Q: Which surface of the target does this nanobody cover?

A: A mostly helical face of a PadR family transcriptional regulator from Nonomuraea, along with an adjoining loop. The structures and binding effects discussed here all come from computation, with nothing measured at the bench.

Q: The target sequence is: MLPFVLLALAEAPMHGYVLAARMADLSFRRAAEDPSVVYRVLRQLAADDMVTDEWVLGDDAPPRRTYRLTPSGEAYLHERAADLRRQARRIEVFLDRYRQLFPHETAADSTSRRTREPRTPDGRKASG

The starting nanobody is: QVQLVESGGGLVQAGGSLRLSCAASGFPYNVKMMRWYRQAPGKEREWVAAILVSEGSAYYADSVKGRFTISRDNAKNTVYLQMNSLKPEDTAVYYCNVISAESDDGGRSYWGQGTQVTVSA

In silico complex, binder last:
Amino acid sequence: MLPFVLLALAEAPMHGYVLAARMADLSFRRAAEDPSVVYRVLRQLAADDMVTDEWVLGDDAPPRRTYRLTPSGEAYLHERAADLRRQARRIEVFLDRYRQLFPHETAADSTSRRTREPRTPDGRKASG
Amino acid sequence: QVQLVESGGGLVQAGGSLRLSCAASGFPYNVKMMRWYRQAPGKEREWVAAILVSEGSAYYADSVKGRFTISRDNAKNTVYLQMNSLKPEDTAVYYCNVISAESDDGGRSYWGQGTQVTVSA
Repeated sequence: MLPFVLLALAEAPMHGYVLAARMADLSFRRAAEDPSVVYRVLRQLAADDMVTDEWVLGDDAPPRRTYRLTPSGEAYLHERAADLRRQARRIEVFLDRYRQLFPHETAADSTSRRTREPRTPDGRKASG
Repeated sequence: QVQLVESGGGLVQAGGSLRLSCAASGFPYNVKMMRWYRQAPGKEREWVAAILVSEGSAYYADSVKGRFTISRDNAKNTVYLQMNSLKPEDTAVYYCNVISAESDDGGRSYWGQGTQVTVSA
């Protein structure tokens, strides 16, 4: 979740409640179940000089705390992006080998329960 | 046991150079980023430079661009700050900082004790 908070703030400064909503929309279960998780991440990032915050007066709303990425926070975002690229490559290697060893156990779908009926051998396999 | 040991500080005349070192050891996690900060008397601590472990990319505060160079020795897990064309305004205690993290969690921040740099007019 932390890299995605940094990424969102690289797009624009934003309020903590907007960040919490974005993390929930990205299907981070921890953020969807408990929005305070995002505020804990923001507090940690602020303590490490990765973000700053300020009170911003809205036109038609009470002042709210807006978070902004620091130069050091932007540097850290680049490092976390490189880490995620390496992780993605490792995951792809695992899934490729898994599919080679178990071509009938497609990881994306486990709804295939019928196995005994005759079927046209269609050879075009790897449908997915 | 985590240890950060800065060295290389001292007194230098304006226009001179110093090279700071920070030896890092004892981290249970991979080091992700190493940074230099400085704090002048009566001022807030300010970021000076960072180096990324993954690709070696370096980033600088505007006030030091072109004069300071951060570099790293991967074999020794040591970071350097080469400071050239020093100005009296560069006088401060310089702190090494290391971000160490697991891949799935936020990092831990570790600070050194600081080394004094004094630039005389």

Numbering runs sequentially along each chain, with no antibody scheme. How does a mutant with R35H, E55P and G106L fare?

A: In CDR1, the binder's R35 hydrogen-bonds to the target's S72 and the backbone of D48. E55 in CDR2 grazes target A82, and G106 in CDR3 grazes L2 and Q44. The trio is predicted to be severely damaging. No reliable pose emerges, and the blame cannot be divided.

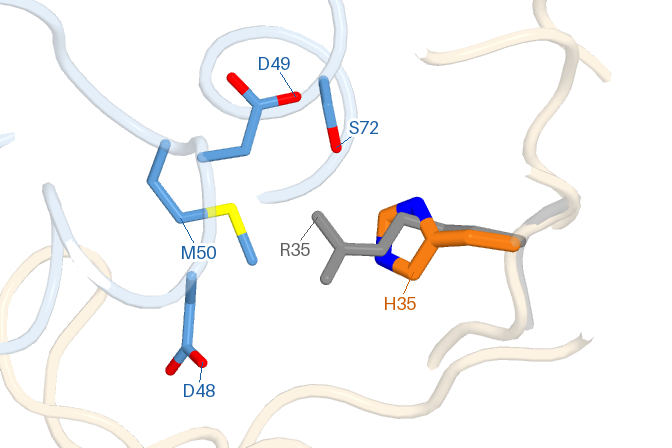
R35H overlaid on the earlier pose, with the old side chain gray, the new one orange, and target D48, D49, M50 and S72 blue. Only one of the repeated predictions is pictured each time, with dashes for its possible hydrogen bonds; the description keeps to bonds found in a majority of the models.

Q: What about V31I, M33L and D105N?

A: Binder V31 has no stable contact, M33 rests against target M50, A75 and Y76, and D105 makes a backbone hydrogen bond with R80. This mutant underperforms badly in silico. Its placement is uncertain, so these conservative-looking swaps cannot be judged separately.

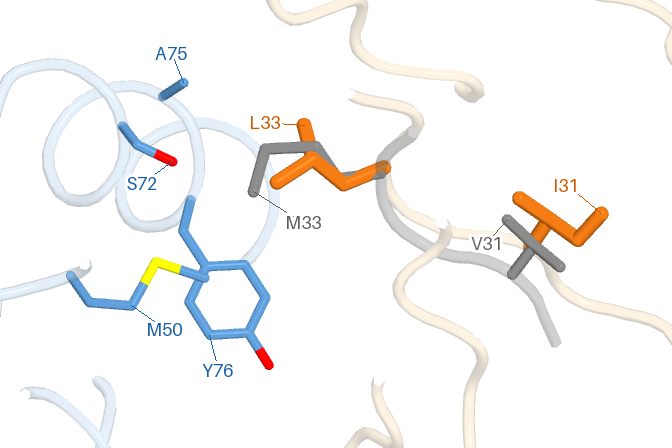
M33L and V31I beside target M50, S72, A75 and Y76.

Q: And D105G alone?

A: That removes the side chain of the residue bonded to target R80. It is predicted to be tolerated, with essentially no change. Glycine only brushes R80, suggesting that the bond contributes little. The starting design remains the current lead.

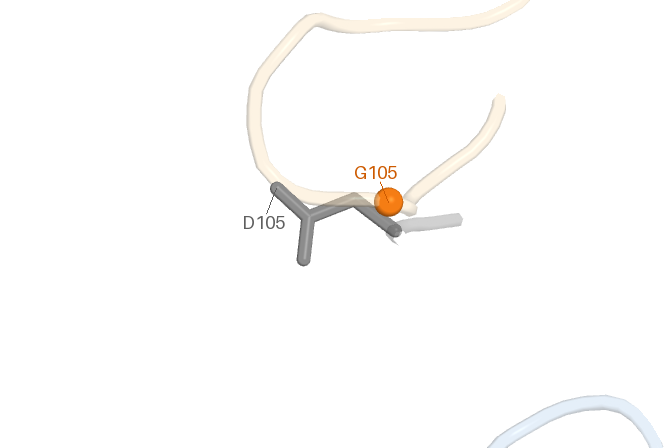
D105G, with no target residue near enough to draw.

Q: What does G106N do?

A: The glycine lightly touches target L2 and Q44. The mutant outperforms the start in silico and becomes the current lead. Asparagine just grazes Q44, and binder K32 stops packing against E79, so the contacts do not explain the gain.

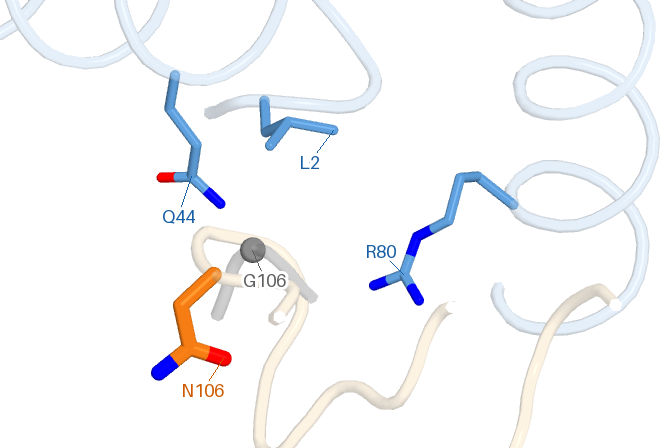
G106N with target L2, Q44 and R80.

Q: How about A101L?

A: This CDR3 alanine makes glancing contact with target Y76. Leucine is predicted to be damaging. It skims Y76 and R80, perhaps adding bulk without finding anywhere to bury it.

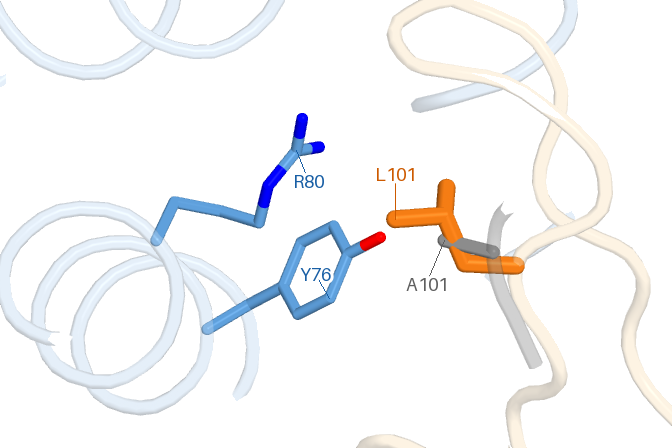
A101L near target Y76 and R80.

Q: What happens with R35K?

A: It keeps the positive charge on the residue that bonds to target S72 and the D48 backbone. In silico, it underperforms by a wide margin, with no dependable pose. Charge alone seems insufficient: arginine's flat guanidinium group can probably bridge two partners in a way lysine cannot.

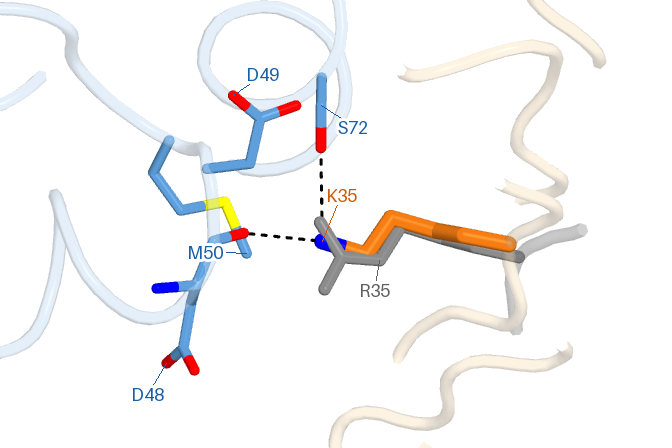
R35K with target D48, D49, M50 and S72.

Q: And R35P with L52Q and S103D?

A: Besides replacing that arginine, this alters binder L52, which lies against target A75, H78 and E79, and S103, which brushes R80. The combination is predicted to be highly damaging, and no convincing complex forms. Losing arginine could suffice, given the lysine result, but the other mutations may contribute.

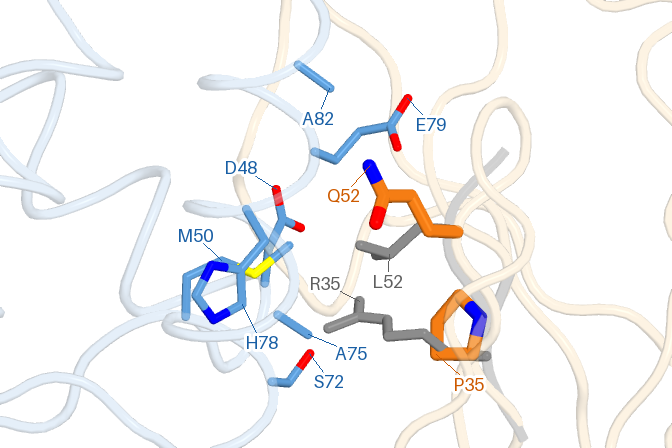
L52Q and R35P overlaid on the earlier pose, near target D48, S72, A75, H78 and E79.

Q: What of M33W, I99L and S103A?

A: Binder M33 and I99 share target M50 and Y76 as packing partners, while S103 sits at the fringe of R80. The mutant heavily underperforms the current lead in silico and lacks a trustworthy pose. Reshaping that hydrophobic cluster may be responsible, though no mutation is isolated.

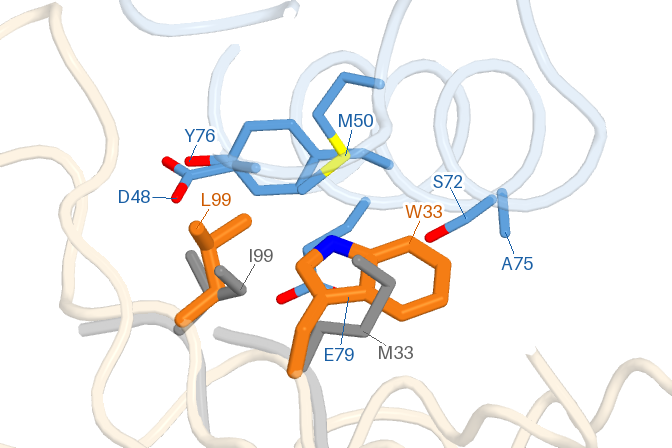
M33W and I99L overlaid on the earlier pose, near target M50, A75 and Y76.

Q: And M33V by itself?

A: Valine replaces the methionine lying across target M50, A75 and Y76. The change is predicted to be very damaging, leaving the pose unresolved. Together with the mutants containing leucine and tryptophan here, it suggests that the patch needs methionine's long, flexible shape as well as its hydrophobicity.

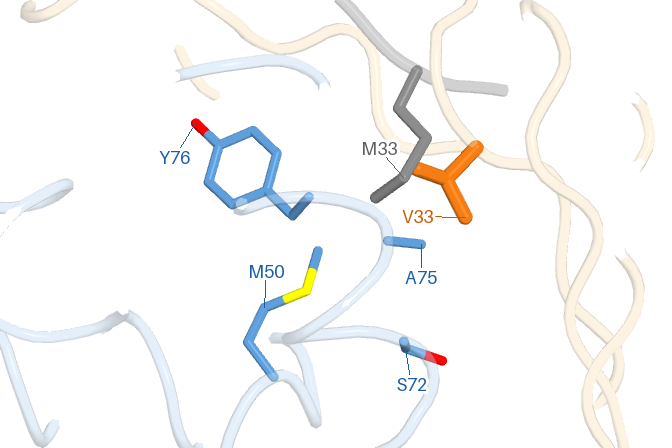
M33V beside target M50, S72, A75 and Y76.

Q: What does G107Y do?

A: This CDR3 glycine makes a backbone hydrogen bond with target Q44. Tyrosine is predicted to be advantageous, and joins G106N in the current lead. It keeps that bond, packs against L2, Q44, L45, D48, M50 and Y76, and hydrogen-bonds to D48 and the Q44 backbone. Binder S109 also gains a bond to D48. The ring probably fills space that glycine leaves empty.

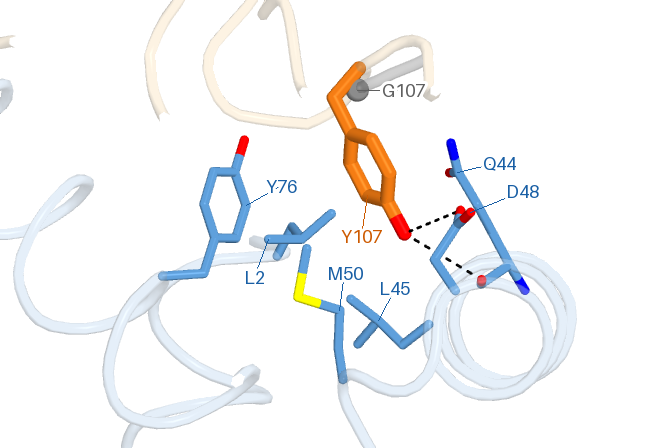
G107Y among target L2, Q44, L45, D48, M50 and Y76.

Q: How does Y107H compare?

A: It puts a smaller ring in place of the tyrosine nestled between target L2, Q44, D48 and Y76. Histidine is predicted to be tolerated, performing about equally, and the current lead keeps tyrosine. Packing narrows to Q44 and Y76, but hydrogen bonds with Q44 and D48 persist. A polar ring making these contacts may be enough.

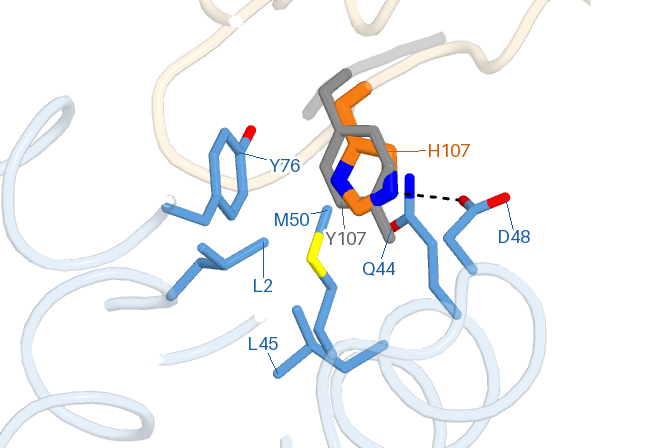
Y107H among target L2, Q44, L45, D48, M50 and Y76.

Q: What about D105Y, Y107W and S109K?

A: In the current lead, D105 packs against target M1 and bonds to the M1 and L2 backbone, Y107 occupies its niche, and S109 bonds to D48. Computed performance drops sharply: the mutant underperforms. Y105 keeps only the M1 packing, and W107 loses M50, Y76 and the Q44 hydrogen bonds. K109's new salt bridge with D48 apparently cannot compensate, though individual effects are unknown.

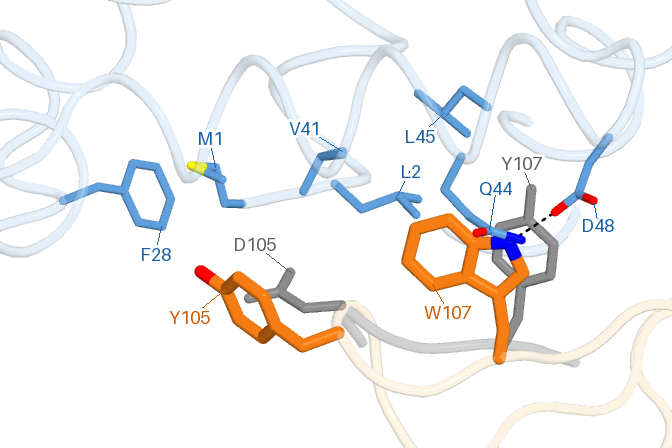
Y107W and D105Y with target M1, L2, Q44, L45 and D48.

Q: And A50G?

A: The binder's A50, in CDR2, only just reaches target A75. Removing its methyl group is predicted to be strongly damaging. Glycine has no lasting contact, binder W47 loses its packing against S72, and L52 and Y59 lose theirs against H78. The alanine may hold these neighbours in position.

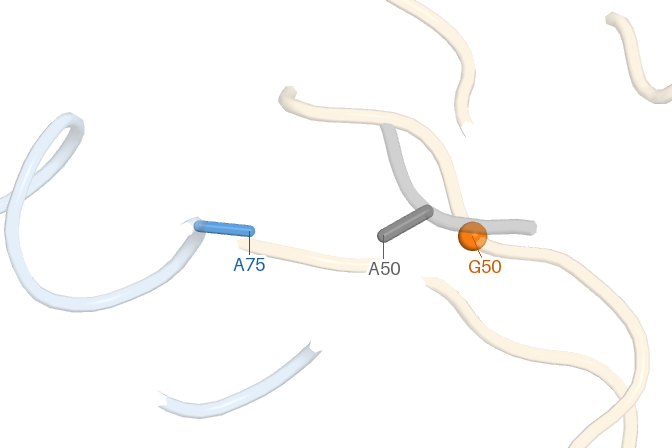
A50G beside target A75.

Q: How does S103T fare?

A: The serine grazes target R80. Threonine is predicted to be neutral and is not carried forward. It also just grazes R80, so the extra methyl probably finds little to pack against.

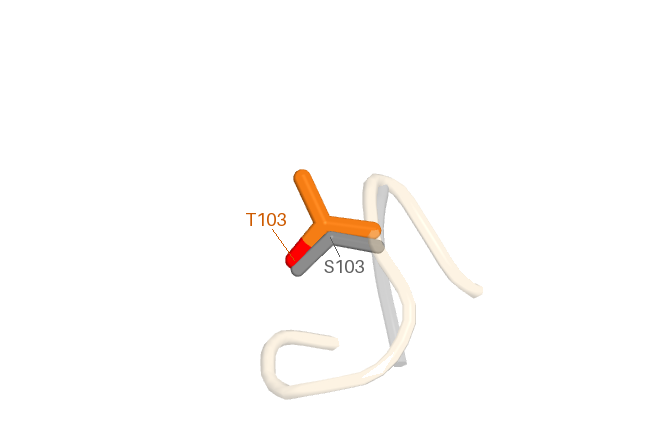
S103T, with no target residue within drawing range.

Q: What about Y107D?

A: This trades the ring packed around target Q44, D48 and Y76 for a short acid. The mutant underperforms in silico. Aspartate contacts Y76 and forms a salt bridge with R80, but abandons Q44 and D48, while binder D104 loses its own bridge to R80. The new charge pair seems a poor substitute for the contacts that tyrosine and histidine share.

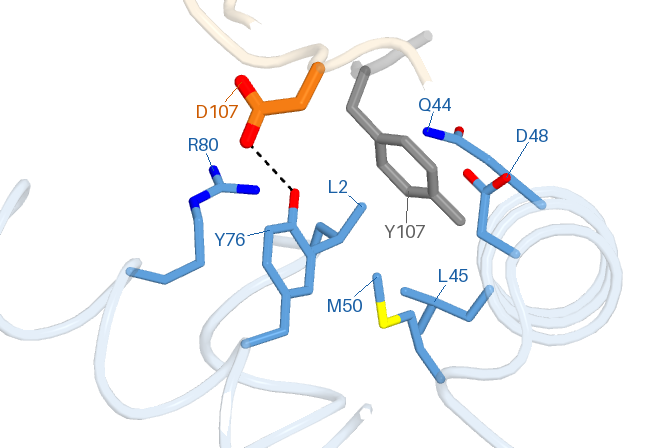
Y107D with target Q44, D48, Y76 and R80.

Q: And L52T, S54E and D104F together?

A: Binder L52 rests on target A75, H78 and E79, and S54 hydrogen-bonds to E79. D104 pairs with R80 and bonds to Q87, but sits near the like-charged D83. The set is predicted to be advantageous, and all three enter the current lead. T52 packs against E79, E54 against R86, and F104 against P3, R80 and L84, with a backbone bond to R80. Binder E55 gains a salt bridge to R86. Added hydrophobic packing and relief from repulsion could both help, but no single mutation can be credited.

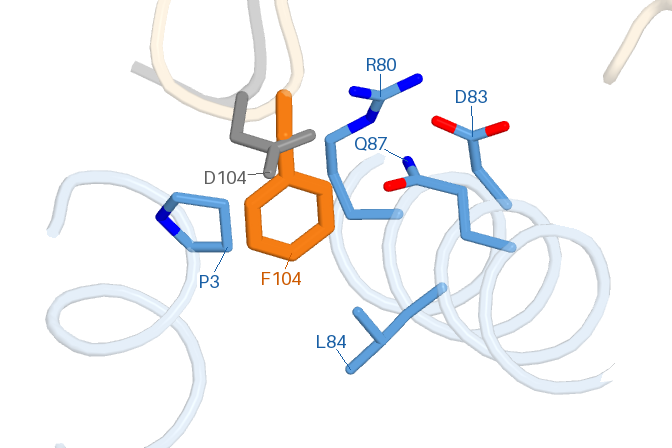
D104F with target P3, R80, D83, L84 and Q87.

Q: What does T52R do?

A: The threonine lies against target E79. Arginine is predicted to be markedly damaging. It does form a salt bridge with E79 and a bond to the H78 backbone, but binder E55 loses its hold on A82 and R86, and E54 now pairs with R86 while sitting near the like-charged E79. The long side chain may unsettle CDR2.

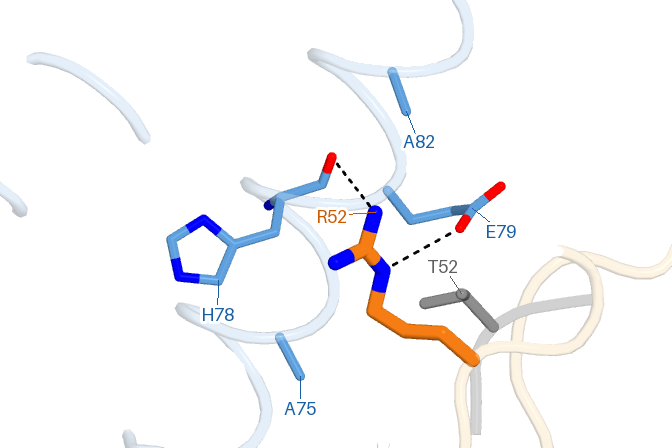
T52R with target A75, H78, E79 and A82.

Q: Which design comes out best overall?

A: The one carrying L52T, S54E, D104F, G106N and G107Y. It far outperforms the start in silico, although confidence in its modelled interface is only moderate.

Its sequence is: QVQLVESGGGLVQAGGSLRLSCAASGFPYNVKMMRWYRQAPGKEREWVAAITVEEGSAYYADSVKGRFTISRDNAKNTVYLQMNSLKPEDTAVYYCNVISAESFDNYRSYWGQGTQVTVSA

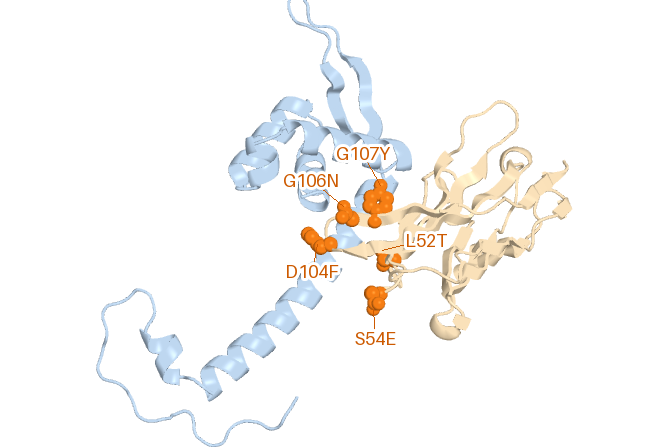
The whole final complex, with the target pale blue, the binder pale orange and the changed side chains as orange spheres.

Q: So what does this target want from a binder?

A: The predictions favor arginine at binder position 35, bridging target D48 and S72, methionine at 33 against A75 and Y76, and alanine over glycine at 50. Binder Y37, W47, Y59 and I99 supply further contacts, though none is tested alone.

In CDR3, they favor asparagine over glycine at 106, and tyrosine or histidine at 107, reaching target Q44, D48 and Y76. Phenylalanine at 104, against P3, R80 and L84, is favored as a set with threonine at 52 and glutamate at 54.

They argue against replacing R35 or M33, even with similar residues, and against leucine at 101, aspartate at 107 and arginine at 52. A new salt bridge appears to be a poor bargain here when it costs existing packing and hydrogen bonds.